Engineer: The target is a DUF2795 domain-containing protein from Nitrososphaerota, and the sequence shown may be one domain of it. The binder is a 63-residue miniprotein.
Target sequence: MYLDAARMEKFIKKGDLPPVTSSYGIDSLAEVLRDAVFPITKNELVKKHGWKLIDIDLKTRVPASVVLKQLRKESYRSINDVLAELRRRFETQE
Starting binder: SFEMTEEDFLEALDGGLDQLLDSIESGEAKDPETLREAIDAFRAFTRQSTEEYMEQLRRRAQQ

Computed backbone of the complex, before any changes:
């Protein structure tokens, strides 16, 4: 899902950046990982998908790597395994 | 908890550029329209990543 330069310019002029995904929090992460091929290692997940921006909330966007680097296992069998481990991080503010 | 460091920001830009280069080298973006779309997507990604990082720096400077 891509925004063209003209649409981006309108949003920047108003002081707010448009969202990069259609969801927030863990659902935004799920959206950017939907094309990941499993099984996959943590290192490969970060390498191939970590650059993609996710929308934490209305004010905050980060590369998925900020969250994916917090994964503790060496490898994952499915997207659900990744999301299940990270769900607590999105529910815990500290 | 979701703070983007300078290292995170630079790694994301490198990752996006690597993905663009991979699309060109693999032939996925060989026709002019697909190539333009890939370049526009990278430009938008770069702008958005930079604005987010700058906003985080502004917030830190005000604390």
């Amino acid at each position: 899902m891509y925004l063209d330069a003209a649409r981006m310019e309108k949003f920047i002029k108003k002081g707010d950046l448009p969202p990069v995904t259609s969801s927030y929090g863990i659902d935004s992460l799920a959206e950017v990982l939907r094309d990941a091929v499993f099984p996959i290692t943590k290192n490969e997940l970060v390498k191939k998908h970590g650059w993609k921006l996710i929308d934490i909330d209305l004010k905050t966007r980060v590369p998925a790597s900020v969250v994916l680097k917090q994964l503790r296992k060496e490898s994952y069998r499915s997207i659900n395994d990744v999301l299940a481990e990270l769900r607590r991080r999105f529910e815990t503010q500290e | 908890s979701f703070e983007m460091t300078e290292e995170d920001f630079l790694e994301a830009l490198d990752g996006g550029l690597d993905q663009l280069l991979d699309s060109i080298e693999s032939g996925e973006a060989k026709d002019p329209e697909t190539l333009r779309e890939a370049i526009d997507a990278f430009r938008a990604f770069t702008r958005q990543s930079t604005e987010e990082y700058m906003e985080q720096l502004r917030r830190r400077a005000q604390q």
Nobody has measured binding here; the structures and the effects of every mutation are computed by a structure prediction model.

Engineer: The first candidate is G16R. Gly16 is in the binder's helix 1 and only grazes the target's Trp51, a loop residue. What does an arginine do there?

Analyst: G16R is superior by the score, by a large margin, and becomes the best design so far. Arg16 now lies against Trp51, and as the pose shifts, the binder's Gln56 gains a side-chain hydrogen bond to the backbone of the target's Arg61. Gln48 loses its contact with the target's Leu17. A likely reason is that a long, positively charged side chain gives Trp51's aromatic ring a partner that glycine cannot.

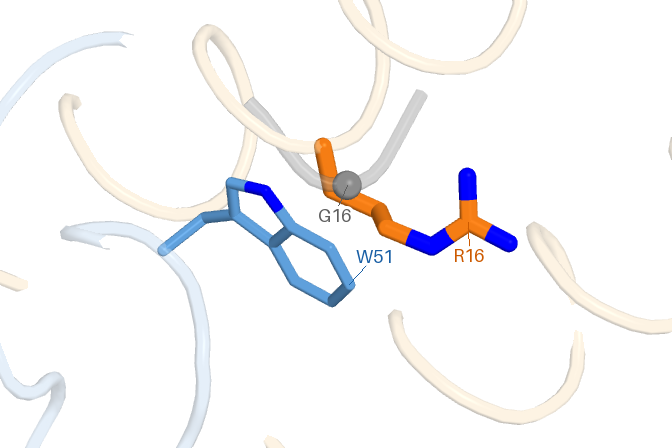
G16R, with the old side chain in gray, the new one in orange and the target's Trp51 in blue. These views use one predicted model apiece and draw its polar contacts as dashes; some don't hold up in repeat predictions, and the text doesn't count them.

Engineer: Now A12V, on top of G16R. Ala12 is also in helix 1, touching the target's Trp51 and Pro63. Is a slightly larger nonpolar residue useful?

Analyst: It is predicted to be strongly deleterious, so Ala12 stays. Val12 touches the same two residues, but the pose shifts and contacts disappear around it: Met4 with Val62, Asp8 with Val66, and Glu52's hydrogen bond to the backbone of Arg61. A new hydrogen bond from the backbone of the binder's Ser1 to the target's Arg89 does not make up for this. Valine's extra bulk is probably too much for a tight spot.

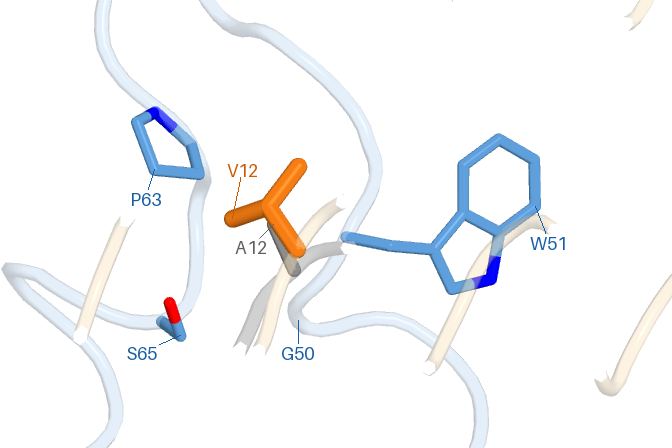
A12V, with the target's Gly50, Trp51, Pro63 and Ser65.

Engineer: Next is Q56N, in helix 2. Gln56 makes a side-chain hydrogen bond to the backbone of the target's Arg61, which is in a strand. Asparagine keeps the amide but is shorter.

Analyst: The mutation is computed to be unfavorable, and it is not kept. Asn56 holds no lasting contact with the target, the pose shifts, and neighboring Glu52 loses its own hydrogen bond to the Arg61 backbone. The shorter side chain may simply not reach.

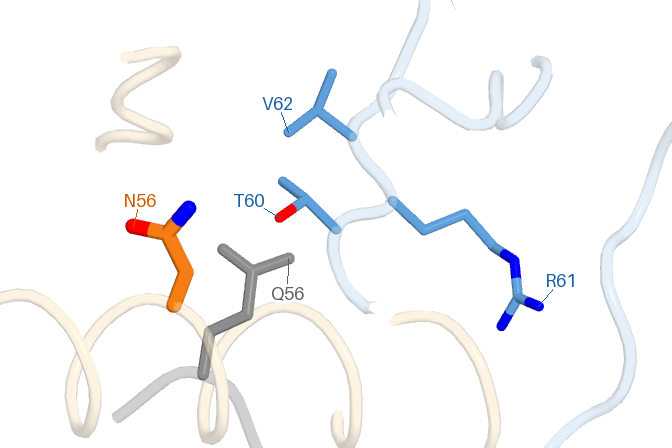
Q56N, with the target's Thr60, Arg61 and Val62.

Engineer: The next candidate is a pair, D8L/F45Y. Asp8, in helix 1, touches the target's Val66 and forms a salt bridge with Lys69. Phe45, in helix 2, sits against Trp51 and Leu53.

Analyst: The pair is predicted to be damaging, severely so, and the best design so far is unchanged. The model does not place either new side chain reliably, so no new contacts can be read. Leucine cannot pair with Lys69, and tyrosine brings a polar hydroxyl to a largely nonpolar contact. Either could contribute, and this candidate cannot separate them.

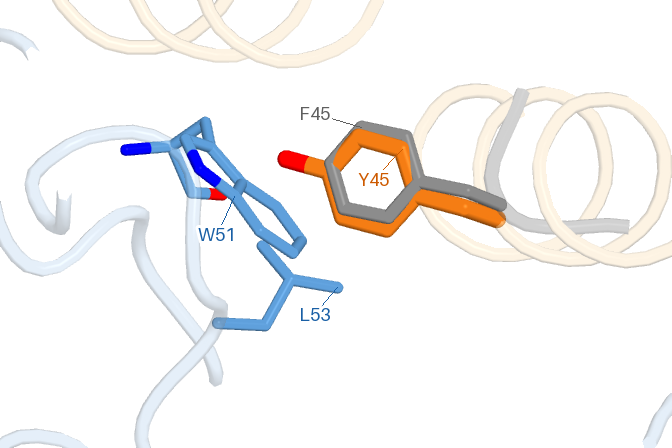
F45Y from the pair, laid onto the earlier design's pose, with the target's Trp51 and Leu53.

Engineer: Back to position 56 with Q56D. The starting point is the same glutamine, bonded to the backbone of Arg61, but aspartate is both shorter and negatively charged.

Analyst: Q56D is inferior by the score, and by a wide margin, so Gln56 remains. Asp56 makes no lasting contact, Glu52 again loses its hydrogen bond to the Arg61 backbone, and the binder's Arg59 no longer rests against the target's Lys59. As with asparagine, reduced reach is a plausible cause. The added charge may explain why this drop is the larger one.

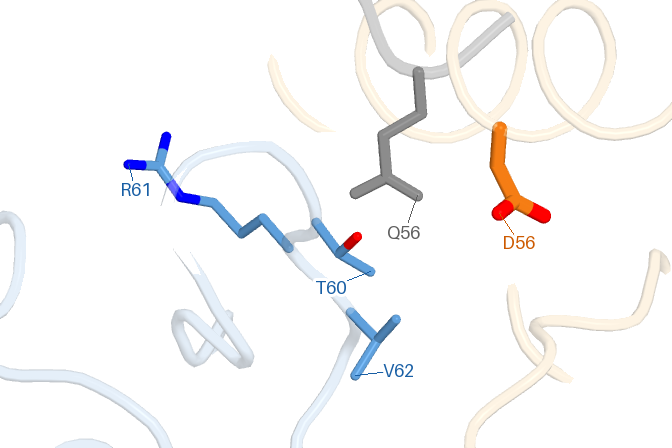
Q56D, with the target's Thr60, Arg61 and Val62.

Engineer: Consider E52R, which reverses a charge in helix 2. Glu52 touches the target's Leu17 and Arg61, with both a salt bridge to Arg61 and a side-chain hydrogen bond to its backbone.

Analyst: This is predicted to be highly deleterious and is dropped. Arg52 still touches Leu17 and Arg61, adds Thr60, and keeps a hydrogen bond to the Arg61 backbone. The salt bridge is gone, however, and so is Gln56's hydrogen bond. The likely problem is two positive charges side by side.

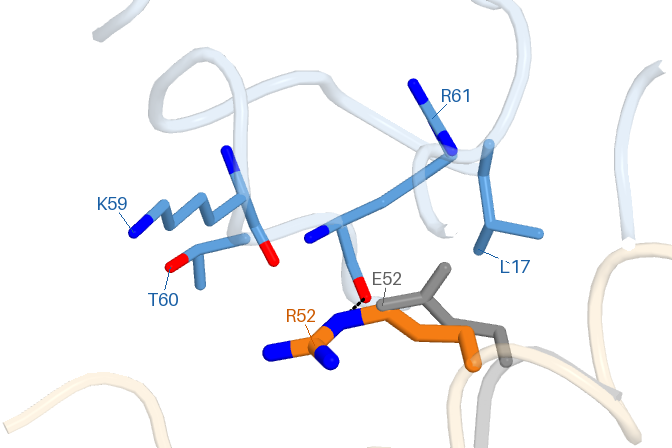
E52R, with the target's Leu17, Lys59, Thr60 and Arg61.

Engineer: What about D8E? Asp8 touches the target's Val66 and pairs with Lys69, both in a helix. Glutamate has the same charge and one more carbon.

Analyst: D8E is predicted to be neutral, so the best design so far stands. Glu8 keeps the contact with Val66 but not the salt bridge with Lys69, while Arg59 gains a hydrogen bond to the target's Thr60. The like charge may be enough here, even without a formal pairing.

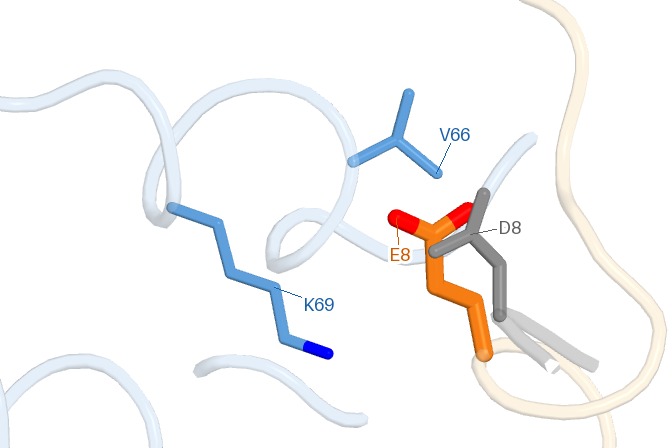
D8E, with the target's Val66 and Lys69.

Engineer: The next candidate is F2A/R16T. Phe2, in the loop before helix 1, sits among the target's Ile56, Val67, Phe90 and Gln93. Arg16 lies against Trp51.

Analyst: Together they are computed to be very unfavorable, and neither is kept. The new side chains have no reliable placement. Both replacements are much smaller, so lost contact area is a reasonable explanation, but the pair does not show which loss matters more.

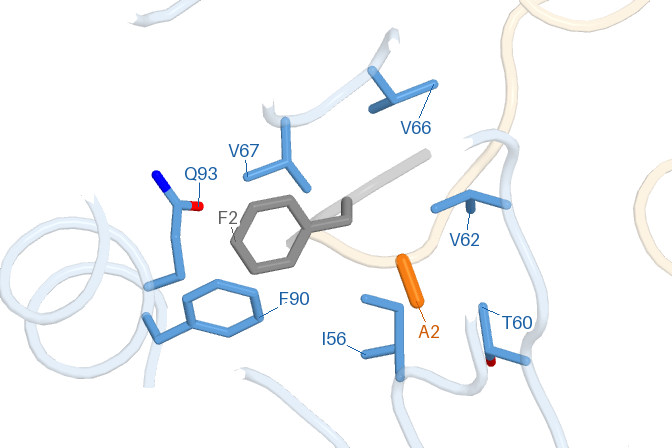
F2A from the pair, laid onto the earlier design's pose, with the target's Ile56, Thr60, Val62, Val66, Val67, Phe90 and Gln93.

Engineer: Then R16I alone. It replaces the arginine against Trp51 with a nonpolar, branched side chain.

Analyst: R16I is far inferior by the score, and Arg16 stays. Ile16 still touches Trp51, and Ala41 gains a contact with the target's Met8, but the pose shifts and Gln56 loses its hydrogen bond to the Arg61 backbone. Touching Trp51 is evidently not sufficient; arginine's charge probably matters too.

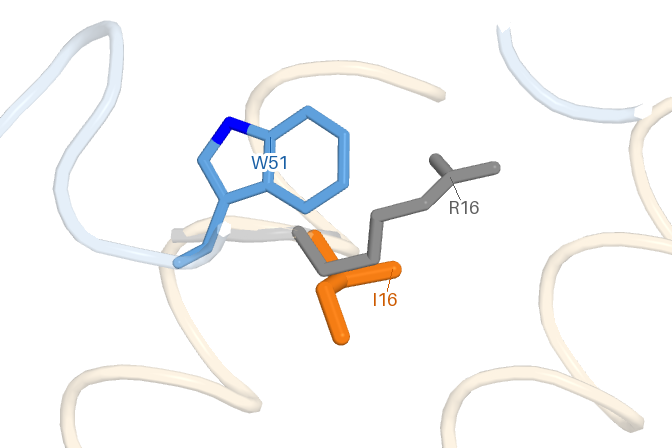
R16I, with the old binder laid onto the new pose, and the target's Trp51.

Engineer: Now R59T, near the end of helix 2. Arg59 rests against the target's Lys59, a loop residue with the same number, and its side chain hydrogen-bonds to that residue's backbone.

Analyst: R59T is predicted to be deleterious and is not carried forward. Thr59 has no lasting contact with the target, the pose shifts, and Glu52 no longer touches Leu17. Threonine is probably too short to replace arginine here.

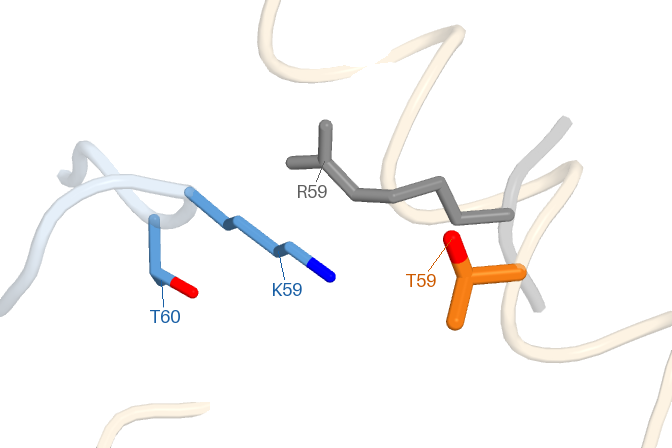
R59T, with the target's Lys59 and Thr60.

Engineer: The next pair is Q19H/E51R. Gln19, in helix 1, touches the target's Trp51. Glu51, in helix 2, only grazes Leu17.

Analyst: The pair is predicted to be advantageous, and with both mutations added this is the new best design so far. His19 keeps the contact with Trp51, Arg51 now rests firmly against Leu17, and Gln48 gains a contact with the target's Val20. An aromatic ring suits tryptophan, and arginine's length may help it cover Leu17, but the credit cannot be divided between them.

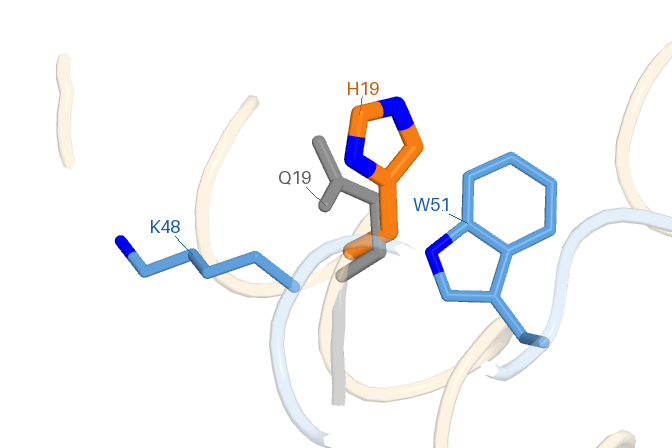
Q19H from the pair, with the target's Lys48 and Trp51.

Engineer: On that new background comes R51Y/E52K. Arg51 rests against Leu17. Glu52 touches Leu17, Thr60 and Arg61, and keeps its salt bridge and backbone hydrogen bond with Arg61.

Analyst: This candidate is predicted to be badly damaging, so both residues stay. Tyr51 leaves Leu17 and only brushes the target's Asp16. Lys52 touches Arg61 alone, and Gln48 loses Val20. Placing lysine by Arg61 again sets positive against positive, a likely contributor, though the change to tyrosine is not ruled out.

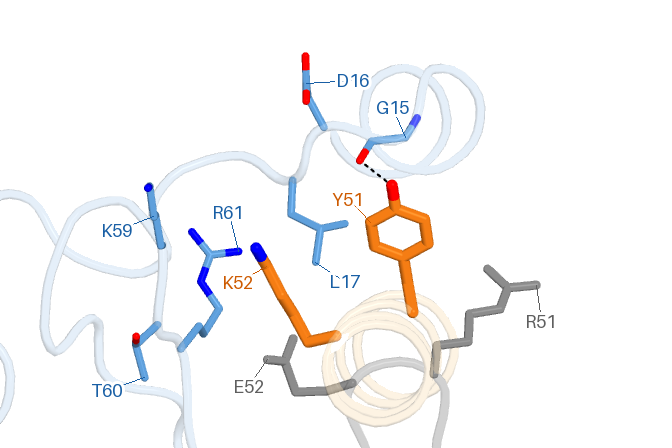
R51Y/E52K, with the target's Gly15, Asp16, Leu17, Lys59, Thr60 and Arg61.

Engineer: Next is F2S/M4N, both in the first loop. Phe2 contacts the target's Ile56, Val67, Arg89, Phe90 and Gln93, and Met4 contacts Val62 and Pro63.

Analyst: The two together are computed to be strongly unfavorable and are rejected. Neither new residue is placed with confidence. Small polar side chains are a poor match for a mostly nonpolar surface, which probably explains the drop, but the two positions are not separated.

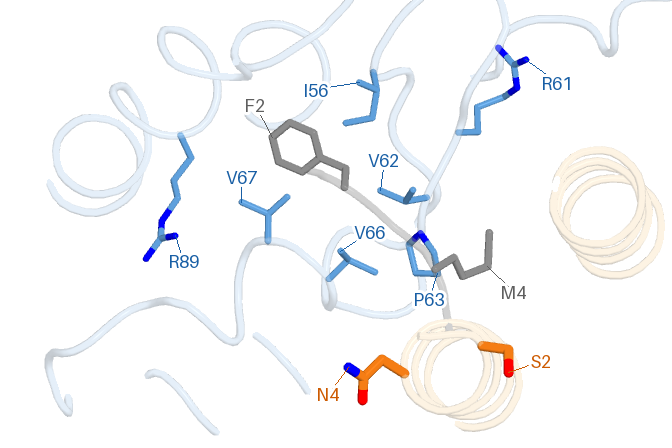
F2S/M4N, laid onto the earlier design's pose, with the target's Ile56, Arg61, Val62, Pro63, Val66, Val67 and Arg89.

Engineer: E52P puts a proline in the middle of helix 2, where Glu52 has its salt bridge and hydrogen bond with Arg61. How does that fare?

Analyst: It is predicted to be tolerated, with essentially no change, so Glu52 remains. Pro52 still touches Leu17 and Arg61, the backbone of Gln48 gains a hydrogen bond to Arg61, and Ser49 gains a contact with Leu53. Those gains may offset the lost pairing. Proline usually disrupts helices, so this result deserves caution.

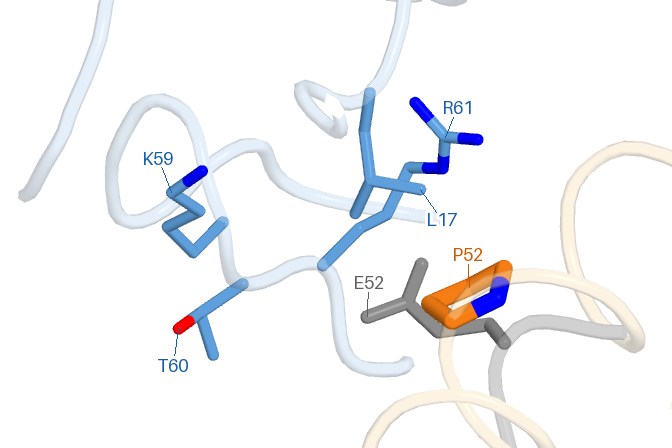
E52P, with the target's Leu17, Lys59, Thr60 and Arg61.

Engineer: Then E11D/F45M. Glu11, in helix 1, forms a salt bridge with the target's Lys69. Phe45 sits against Trp51 and Leu53.

Analyst: By the score the pair is much inferior, and it is not adopted. Asp11 keeps the salt bridge, whereas Met45 keeps Trp51 but loses Leu53. The loss of an aromatic ring beside Trp51 is the likelier cause, although E11D is not tested alone.

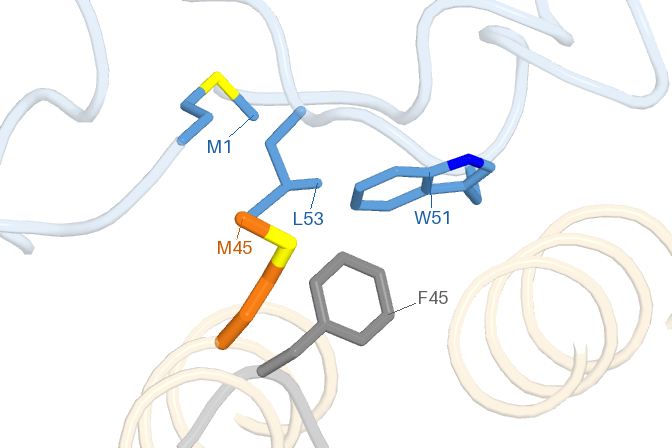
F45M from the pair, with the target's Met1, Trp51 and Leu53.

Engineer: E55D is a small change in helix 2, where Glu55 touches Leu17. Does one carbon less matter?

Analyst: Hardly: E55D is predicted to be neutral, and the best design so far is kept. Asp55 still touches Leu17, and the backbone of Ser1 gains a hydrogen bond to Arg89. The charge is the same and the contact survives, which fits the flat result.

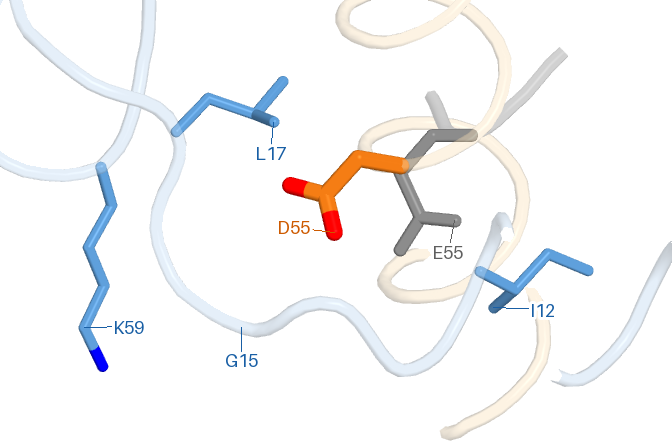
E55D, with the target's Ile12, Gly15, Leu17 and Lys59.

Engineer: The next pair is R16M/S49H. Arg16 lies against Trp51, and Ser49, in helix 2, only grazes Leu53.

Analyst: The pair is predicted to be very damaging, and Arg16 and Ser49 stay. Met16 still touches Trp51 and His49 reaches Pro63, but the pose shifts: Met4 loses Val62, Gln48 loses Val20 and Glu52 loses Leu17. Methionine is long but uncharged, so the missing charge may again count, with S49H as a possible second cause.

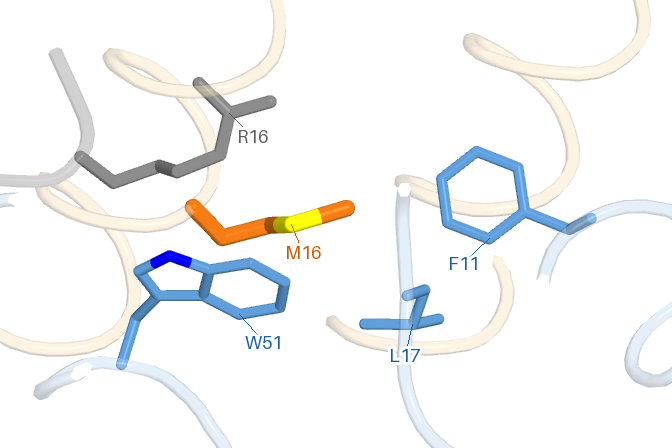
R16M from the pair, with the target's Phe11, Leu17 and Trp51.

Engineer: What of Q48E/E52A? Gln48 hydrogen-bonds to the backbone of the target's Pro18 and touches Val20 and Leu53. Glu52 has its usual contacts with Leu17, Thr60 and Arg61.

Analyst: This pair is predicted to be neutral, and it is not carried forward. Glu48 gives up its former contacts but forms a salt bridge with Arg61, Ala52 still touches Arg61, and Ser49 gains Leu53. One negative charge near Arg61 is replaced by another, which may be why the score holds.

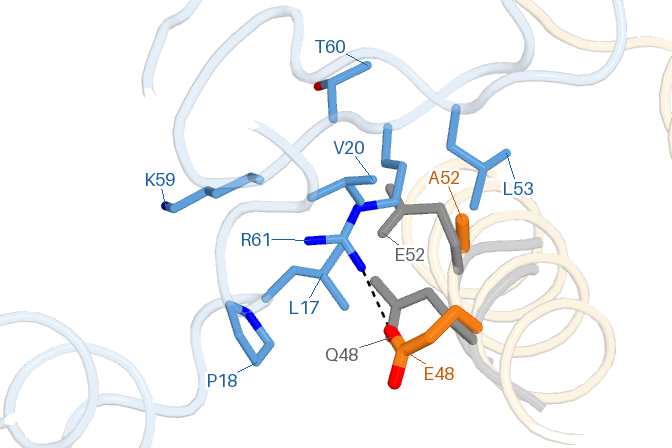
Q48E/E52A, with the target's Leu17, Pro18, Val20, Leu53, Lys59, Thr60 and Arg61.

Engineer: And E11I/E55A? Glu11 pairs with Lys69, and Glu55 touches Leu17.

Analyst: The pair is computed to be unfavorable, so both glutamates remain. Ile11 has no lasting contact with the target, and Ala55 only skims Leu17. Losing the negative charge opposite Lys69 is a probable factor, but the shortened residue 55 may share the blame.

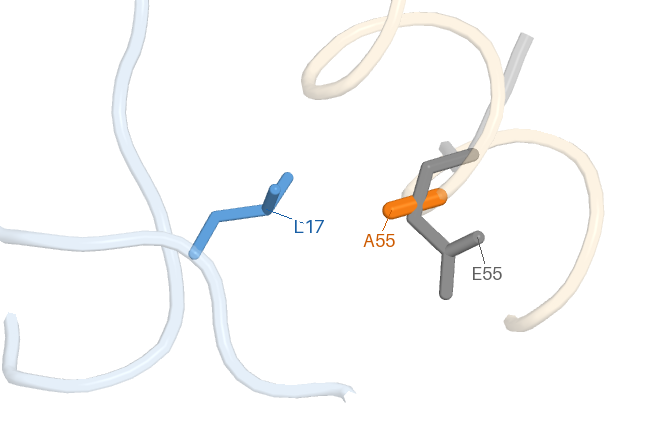
E55A from the pair, with the target's Leu17.

Engineer: Which design comes out on top, then?

Analyst: The one carrying G16R/Q19H/E51R. It is far superior to the starting binder by the score, and its predicted interface is confident.
Final binder: SFEMTEEDFLEALDGRLDHLLDSIESGEAKDPETLREAIDAFRAFTRQSTREYMEQLRRRAQQ

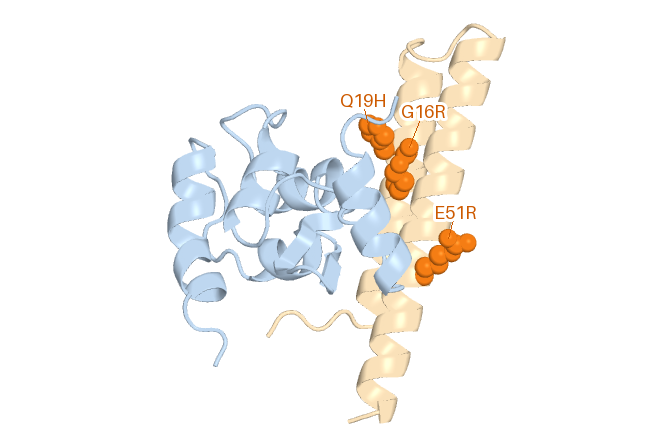
The whole final complex, with the target in pale blue, the binder in pale orange and the side chains that differ from the start as orange spheres.

Engineer: What does this target want from a binder?

Analyst: The predictions favor nonpolar side chains over its greasy patches. Phe2 covers Ile56, Val67 and Phe90, Met4 covers Val62 and Pro63, and Phe45 covers Trp51 and Leu53. Every candidate that changes Phe2 or Phe45 drops sharply, though always with a second mutation present. Position 12 favors small alanine over valine.

Beside Trp51, position 16 favors arginine. Glycine and isoleucine are each much worse on their own, and threonine and methionine fail in pairs. His19 and Arg51 help as a pair, with their separate shares unknown.

Along the Lys59–Arg61 edge, length matters: Gln56 and Arg59 reach the target's backbone, and the shorter replacements tried lose that contact and score worse. At position 52, avoid positive charge. Arginine fails alone and lysine fails in a pair, yet proline alone and alanine alongside Q48E are tolerated, so Glu52's salt bridge looks dispensable in the model.

Facing Lys69, an acid is the safer choice at positions 8 and 11. Glutamate works as well as aspartate at 8, while the nonpolar replacements at both sites appear only in losing pairs. At 55, either acid is predicted to serve, and alanine remains in doubt.